# Tuning an antibody Fv against the GOLD domain of endoplasmic reticulum vesicle protein 25

The target was the GOLD domain of endoplasmic reticulum vesicle protein 25 from Eremothecium gossypii. The binding site lay mostly on its β-strands, with contributions from neighboring loops.

Target sequence: PFCIRDFVEAGNQVVITMESDGRVGDGQVLSFYVIDSMGNEHRRKKNFAEKLNVAFTAPSSAVFDVCFENKAEAAGRSLMRNVEVNIES

Starting antibody Fv: VH: QVQLVQSGAEVKKPGASVKVSCKASGYTFTSRSIHWVRQAPGQGLEWMGRIMVSSGYTKYAPRLQDRVTMTRDTSTSTVYMELSSLRSEDTAVYYCARTNVLIPKYWGQGTTVTVSS VL: DVVMTQSPLSLPVTLGQPASISCKSSQSLVDDNGINLLNWFQQRPGQSPRRLIYWASYRDSGVPDRFSGSGSGTDFTLKISRVEAEDVGVYYCMQNYEYPFTFGQGTRLEIK

Predicted complex (target, then binder):
Amino acid sequence: PFCIRDFVEAGNQVVITMESDGRVGDGQVLSFYVIDSMGNEHRRKKNFAEKLNVAFTAPSSAVFDVCFENKAEAAGRSLMRNVEVNIES
Amino acid sequence: QVQLVQSGAEVKKPGASVKVSCKASGYTFTSRSIHWVRQAPGQGLEWMGRIMVSSGYTKYAPRLQDRVTMTRDTSTSTVYMELSSLRSEDTAVYYCARTNVLIPKYWGQGTTVTVSS
Amino acid sequence: DVVMTQSPLSLPVTLGQPASISCKSSQSLVDDNGINLLNWFQQRPGQSPRRLIYWASYRDSGVPDRFSGSGSGTDFTLKISRVEAEDVGVYYCMQNYEYPFTFGQGTRLEIK
């Protein structure tokens, strides 16, 4: 998986957006998840293809990992190209 | 500071083409998409398309897609929008804009294109 | 294409009074994560557009807190709690739910 790590203070908004050149049905199967340094999972989305828009408020101050994976890559297939990821806090 | 600087005003005849440039600075050029939006005199805003700068992948508004081409040159941090087969209704100010959260946020100063016989 | 309809198209307002601008979309703009993909822009006379609010209610940094956005689904509102002279201009809603992105017709705010 591809992960971005950042420290976020409690009460701050975490805004995550992603757009790819993939389309539904092209064999690309994306998932993402957000886990903090204490092991708590805050968001998860599976089986998407084109784009992601997510926001949440950090419930506590911690280091957050925002991770993306493509099941096609895990099965030995090439990643679909042209993913633009924007993570703001 | 994010800055987008566009090329100067153009006067064209119907049937010609115009190519407007948009030079970006103050951020990693390949990290965000650039959109193009135009505004005819006294009218509202019309989205024309966008280019994912990293790959060159584009999306265009359907009513323009047979006439518009967007390209980028990473060596000069510049995006281009070319509109062909110009008509008088293409007279407008053309803006480039860089995204934040996938939505235009940082806008160029605009480029006036006038199409007249 | 998603049609965006603004009302009113012309909005004269007395300085210091509130203003409210409606934007309605021809289809729902909420995505499967509950995010409303409706955005507000201000264009002052002679200037490029300026983003004020994204995702219906998220105010950009540097935008005064007298601007607020609300709404969900197909009905959205931009409010200015106390209009100031610098607020003169045209306000546009825009959806980024699907391509092509589309704008409302604009609402011209004037001081009367």

Residues are numbered sequentially along each chain, without an antibody numbering scheme. All structures and binding outcomes described here were computed, and none was tested by experiment.

The site combined uncharged strand residues, including V15, T17, N53 and V54, with the acidic E19, D21, E84 and E88 and the basic R23, K45 and K51. In the starting model, the heavy-chain loops covered target residues from T17 to R23 and from N82 to E88, while the light-chain loops mainly faced the stretch from K45 to A55. Each trial was built on, and compared with, the best design up to that point, called the template.

## Trial 1: Heavy-chain N100→Q

Heavy-chain N100→Q left predicted binding essentially unchanged. In CDR-H3, the asparagine had formed a hydrogen bond with target E88, whereas the glutamine simply rested against that residue. Lengthening a neutral amide apparently offered little beside this acid, and the starting design remained the template.

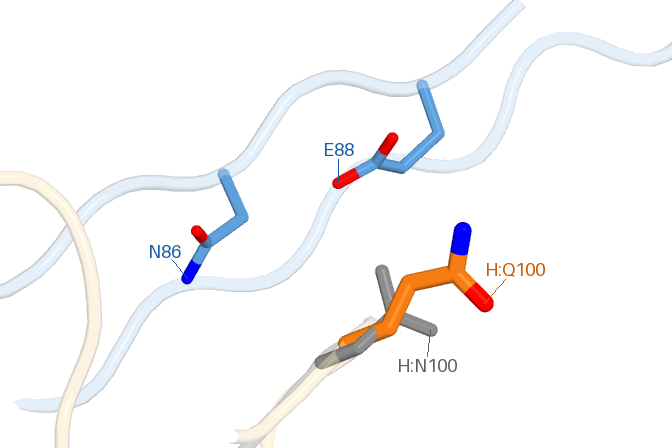
Heavy-chain N100→Q, with the old side chain in gray, the new one in orange, and target N86 and E88 in blue. Only one of the repeated predictions is pictured each time, with dashes for its possible hydrogen bonds; the description keeps to bonds found in a majority of the models.

## Trial 2: Heavy-chain Y57→K/V101→H and light-chain D31→T/Y97→Q

Heavy-chain Y57→K/V101→H with light-chain D31→T/Y97→Q ranked about level with the template. In CDR-H3, valine had touched only target T17. The larger, polar histidine also reached target V15 and N86 and hydrogen-bonded to T17 and E88.

Against these gains, heavy-chain K57 lost the tyrosine's hydrogen bond to target R23, and light-chain T31 lost the aspartate's bond to target N53. Light-chain Q97 preserved a backbone bond to target K51. Gains and losses may have canceled, although no change was tested alone. None was kept.

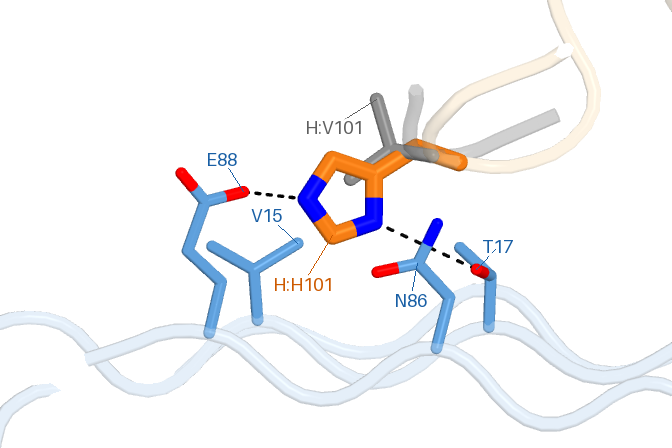
Heavy-chain V101→H with target V15, T17, N86 and E88.

## Trial 3: Light-chain D32→Y

Light-chain D32→Y was predicted to impair binding. This CDR-L1 aspartate had formed a salt bridge with target K45. Tyrosine instead lay against target K45, F48, K51 and L52 and hydrogen-bonded to the K51 backbone. Beside these lysines, a complementary charge seemed to be worth more than broader contact, so the template retained the aspartate.

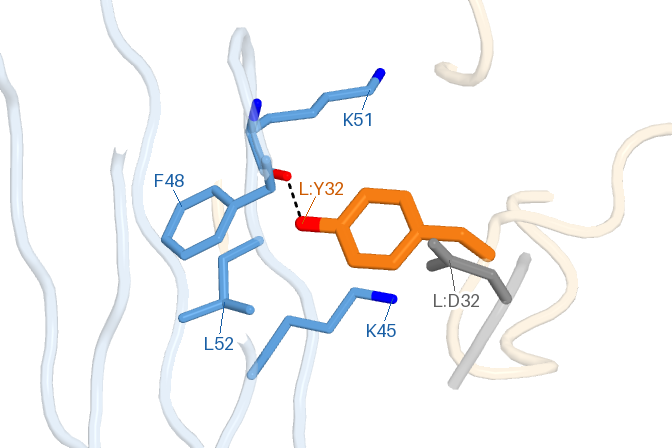
Light-chain D32→Y with target K45, F48, K51 and L52.

## Trial 4: Light-chain I35→L

Light-chain I35→L made no appreciable difference to predicted binding. Isoleucine in CDR-L1 had rested on target N53, and its isomer leucine reached V54 as well. Among other shifts, light-chain W55 lost contact with target V54, and light-chain D31 lost its hydrogen bond to target N53. The change appeared merely to redistribute contacts and was not adopted.

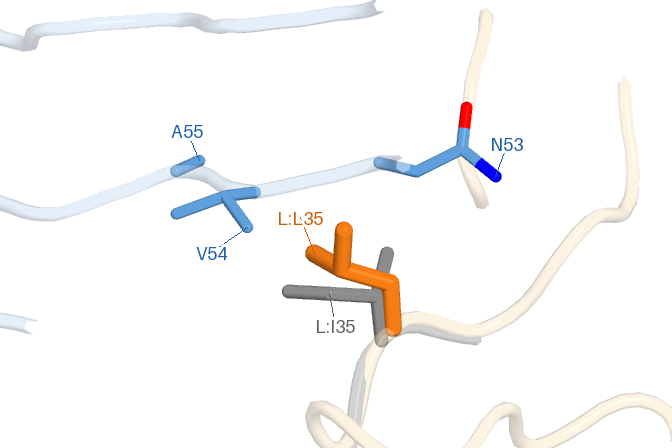
Light-chain I35→L beside target N53, V54 and A55.

## Trial 5: Light-chain G34→D

With light-chain G34→D, predicted binding was about the same. Neither residue made a lasting contact with the target from this CDR-L1 position, which suggested that the added charge had no partner within reach. The template kept its glycine.

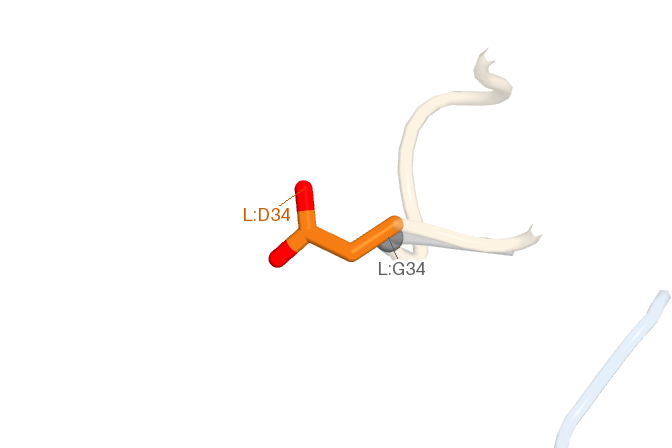
Light-chain G34→D, with no target residue near enough to be shown.

## Trial 6: Heavy-chain T30→K/V53→P/Y57→D and light-chain Y97→L

Heavy-chain T30→K/V53→P/Y57→D with light-chain Y97→L was predicted to stabilize the complex. Heavy-chain positions 30 and 53 had no persistent target contact before or after. Heavy-chain D57, in CDR-H2, stayed against target D21 but lost the tyrosine's hydrogen bond to R23. Light-chain L97 kept the backbone bond to target K51, an interaction that tyrosine and glutamine had also supported.

These contacts did not explain the gain. Proline may have restrained CDR-H2, or aspartate may have suited the positive charge of target R23, but no single change could be credited. All four entered the new template.

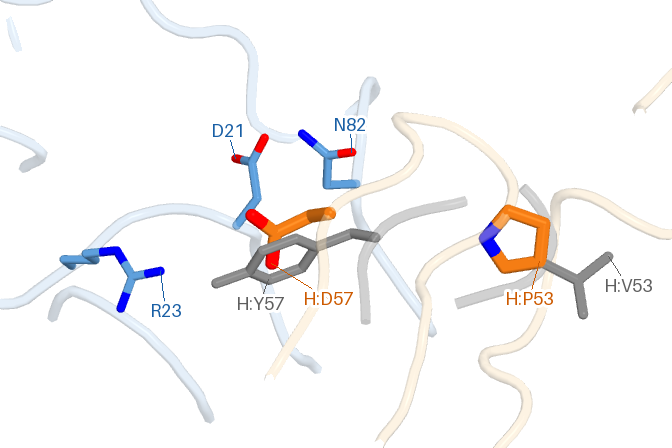
Heavy-chain V53→P/Y57→D with target D21, R23 and N82.

## Trial 7: Heavy-chain N100→K

Heavy-chain N100→K was predicted to improve binding. The asparagine's hydrogen bond to target E88 disappeared, and the lysine only grazed target E84 and N86. Elsewhere, heavy-chain K59 came to rest against target R23.

A plausible explanation was electrostatic, since a positive side chain near target E84 and E88 could be attracted to them without forming a fixed salt bridge. That would also fit the lack of benefit from neutral glutamine in trial 1. The lysine was carried forward.

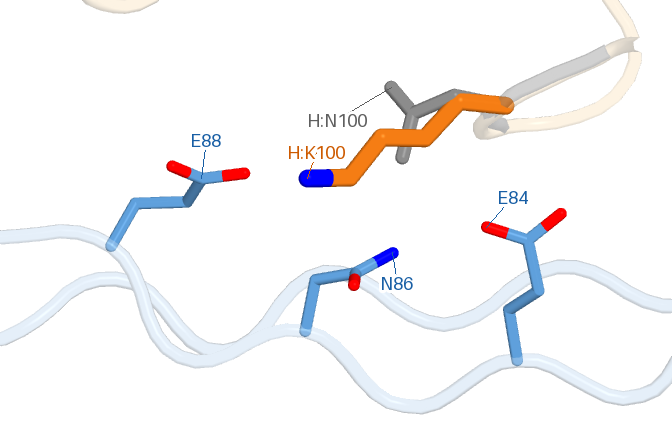
Heavy-chain N100→K with target E84, N86 and E88.

## Trial 8: Heavy-chain K30→T/K100→S/L102→G and light-chain G34→D

Heavy-chain K30→T/K100→S/L102→G with light-chain G34→D ranked far lower than the template. In CDR-H3, L102 had packed against target T17 and M18, whereas glycine scarcely reached T17. Heavy-chain S100 restored a hydrogen bond to target E88 but gave up the positive charge. Heavy-chain T30 only brushed target E84, light-chain D34 again found no partner, and heavy-chain R32 lost its salt bridge to target E84.

Removing the leucine probably cost packing and loosened the loop, and losing the lysines may have added to the penalty. Their separate effects could not be resolved, and the whole set was discarded.

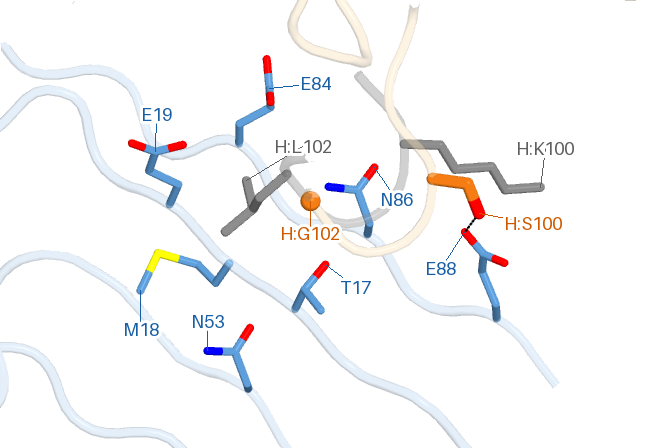
Heavy-chain K100→S/L102→G with target T17, M18, E19, N53, E84, N86 and E88.

## Trial 9: Light-chain Y58→F

Predicted binding was effectively unchanged by light-chain Y58→F. Removing the hydroxyl from this CDR-L2 residue eliminated its hydrogen bond to target Q13, and the ring settled against target A55. The hydrogen bond was probably either of little value or offset by the new packing. The template stayed as it was.

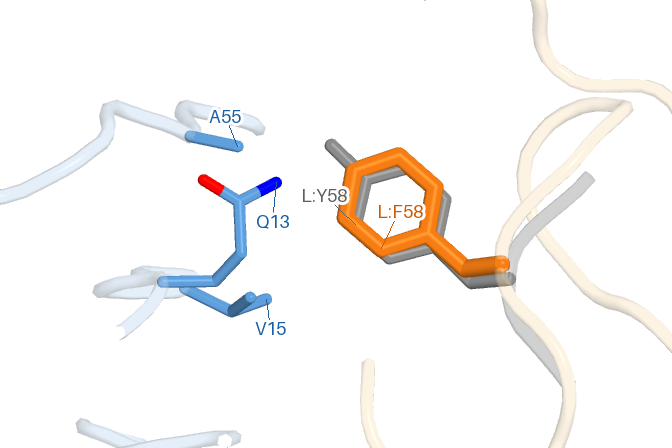
Light-chain Y58→F with target Q13, V15 and A55.

## Trial 10: Light-chain N96→D

Light-chain N96→D was predicted to destabilize the complex. The CDR-L3 aspartate kept the asparagine's backbone hydrogen bond to target K51 and added a salt bridge to it. However, neighboring light-chain L97 lost its own backbone bond to that lysine, and light-chain N33 lost contact with target V54.

The new charge may have disturbed an already favorable arrangement, or cost more to remove from water than the salt bridge returned. The asparagine was retained.

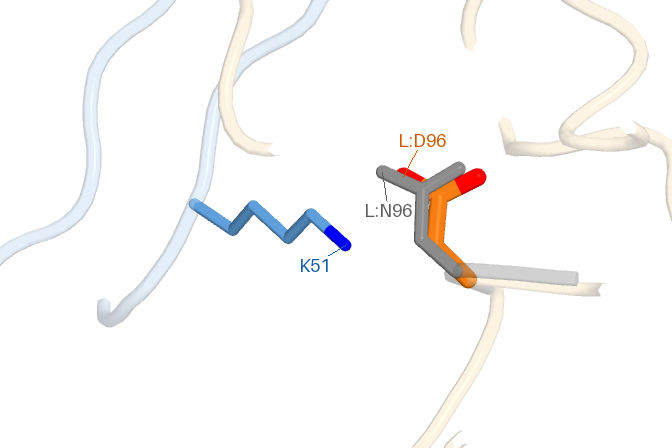
Light-chain N96→D beside target K51.

## Trial 11: Light-chain Y58→N

Light-chain Y58→N ranked roughly equal to the template. Where tyrosine had hydrogen-bonded to target Q13, the shorter asparagine made only glancing contact. Together with trial 9, this suggested that neither the hydroxyl nor the ring was essential here. The change was not carried forward.

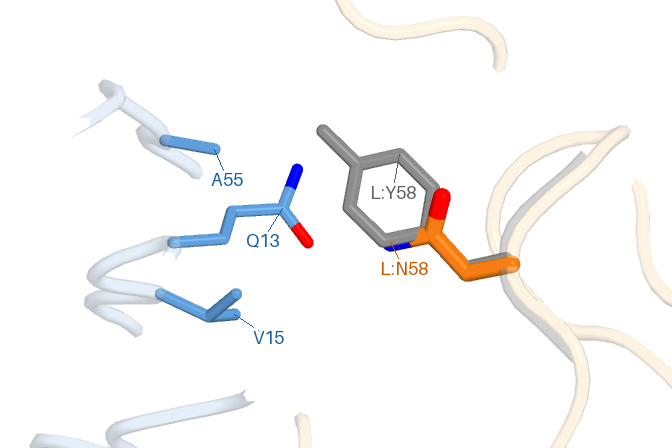
Light-chain Y58→N with target Q13, V15 and A55.

## Trial 12: Heavy-chain M52→K

After heavy-chain M52→K, predicted binding was sharply reduced. The CDR-H2 methionine had lain across target E19, S20 and D21. Lysine touched target E19 and N82, hydrogen-bonded to the S20 backbone and formed a salt bridge with D21. Meanwhile, heavy-chain D57 lost the salt bridge to target R23 that it made in the template and sat close to the like-charged target D21.

The position seemed to suit a neutral packing side chain despite its acidic surroundings. Enclosing a charge there and rearranging the neighboring ion pairs may both have been costly. Methionine stayed in the template.

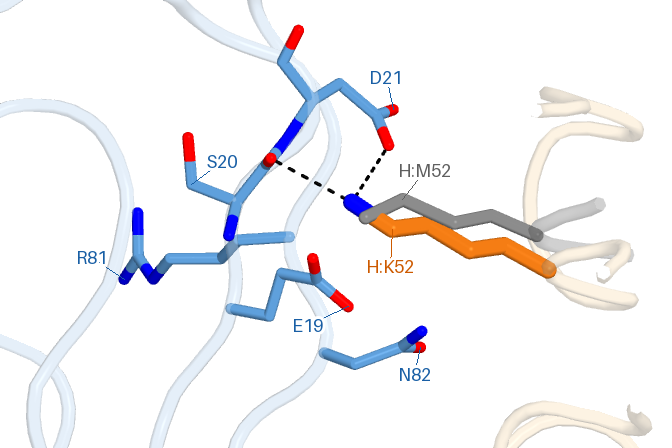
Heavy-chain M52→K with target E19, S20, D21, R81 and N82.

## Trial 13: Light-chain Y99→T

Light-chain Y99→T ranked higher than the template. The CDR-L3 tyrosine had hydrogen-bonded to target E19, while threonine made no sustained target contact, and nothing was gained elsewhere. The contacts therefore did not account for the result. One possibility was that the smaller residue eased crowding near target E19, which heavy-chain R50 also engaged. This design became the template.

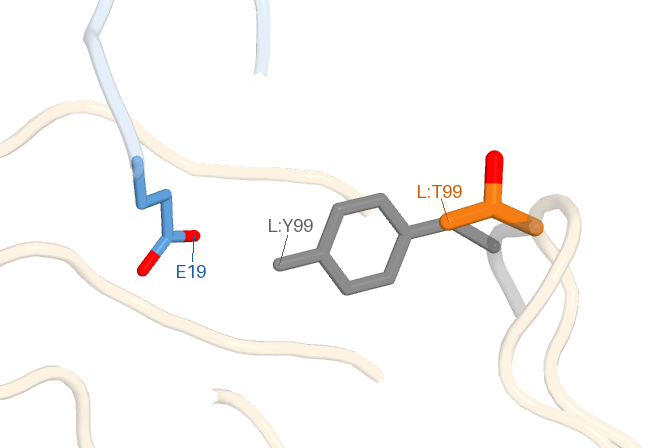
Light-chain Y99→T with target E19.

## Trial 14: Light-chain Y58→F

On the updated template, light-chain Y58→F again left predicted binding about the same. Tyrosine had both touched and hydrogen-bonded to target Q13, whereas phenylalanine lost the bond and spread across target Q13, V15 and A55. This reinforced the impression of a tolerant position, and the tyrosine was kept.

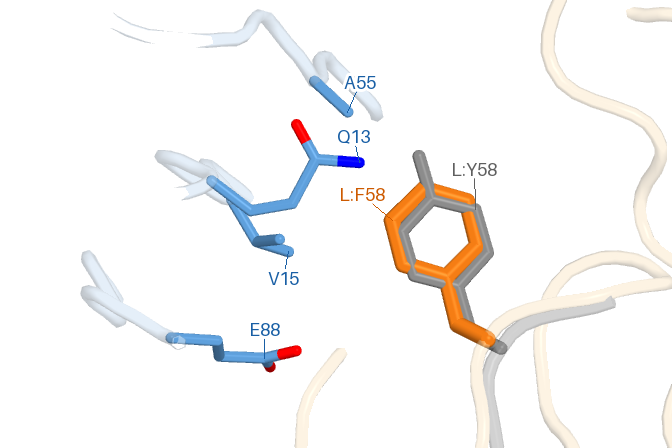
Light-chain Y58→F with target Q13, V15, A55 and E88.

## Trial 15: Light-chain N33→I

Light-chain N33→I was predicted to impair binding. The CDR-L1 asparagine had hydrogen-bonded to the backbone of target N53 while touching V54. Isoleucine packed against target K45 and V54, but its hydrocarbon side chain could not supply that bond. The hydrogen bonds from light-chain D31 to target N53 and from light-chain Y58 to target Q13 also vanished. The target backbone here appeared to favor a polar partner, and the change was dropped.

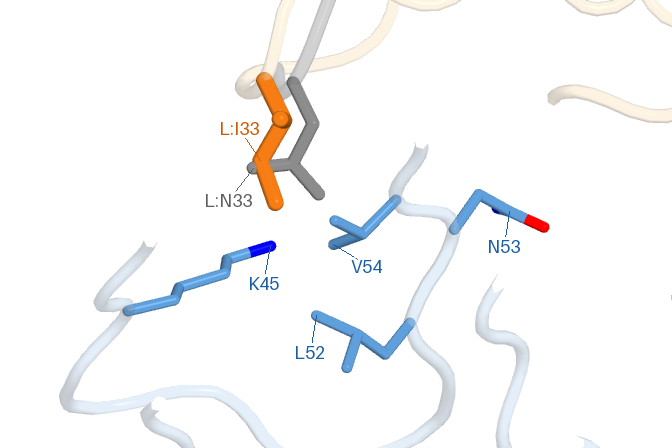
Light-chain N33→I with target K45, L52, N53 and V54.

## The final design

The best design was the template from trial 13, which carried heavy-chain T30→K/V53→P/Y57→D/N100→K and light-chain Y97→L/Y99→T. It ranked far higher than the starting Fv, and its interface was predicted with confidence.

Final sequence: VH: QVQLVQSGAEVKKPGASVKVSCKASGYTFKSRSIHWVRQAPGQGLEWMGRIMPSSGDTKYAPRLQDRVTMTRDTSTSTVYMELSSLRSEDTAVYYCARTKVLIPKYWGQGTTVTVSS VL: DVVMTQSPLSLPVTLGQPASISCKSSQSLVDDNGINLLNWFQQRPGQSPRRLIYWASYRDSGVPDRFSGSGSGTDFTLKISRVEAEDVGVYYCMQNLETPFTFGQGTRLEIK

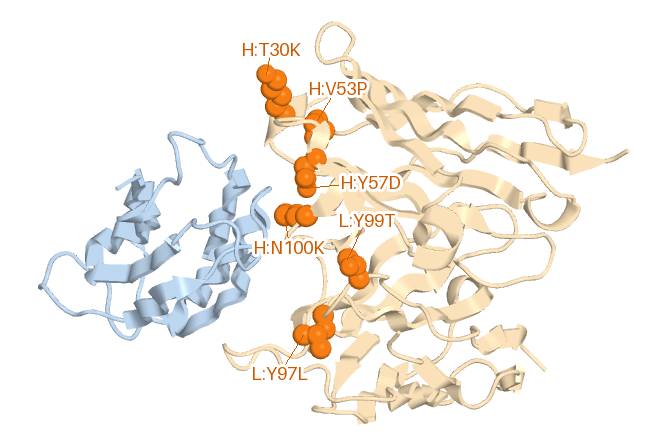
The whole final complex, with the target in pale blue, the binder in pale orange, and side chains that differ from the start as orange spheres.

## What this target wants from a binder

The predictions favored substantial, uncharged side chains across the target's strands. Heavy-chain M52, V101 and L102 covered target T17 to D21, and light-chain W55 covered target V15, T17, N53 and V54. The most direct evidence was for heavy-chain M52, since V101 and L102 were changed only in combinations and light-chain W55 was never varied.

Around this packing, the models favored complementary charges and polar partners: an acid at light-chain 32 for target K45, a lysine at heavy-chain 100 near target E84 and E88, and an amide at light-chain 33 for the backbone of target N53. Target K51 was best served by backbone bonds from light-chain 96 and 97, with a neutral residue at 96. The final model also paired heavy-chain R32, R50 and D57 with target E84, E19 and R23, respectively, although these pairs were not tested individually. Light-chain 99 did better with threonine than tyrosine, while light-chain 34, 35 and 58 tolerated the changes tried.

The predictions argued against lysine at heavy-chain 52, aspartate at light-chain 96, and trading the polar interactions of light-chain 32 or 33 for hydrophobic bulk. With less certainty, they also disfavored glycine at heavy-chain 102. An added salt bridge or a wider contact was no guarantee of better predicted binding when it displaced interactions already in place.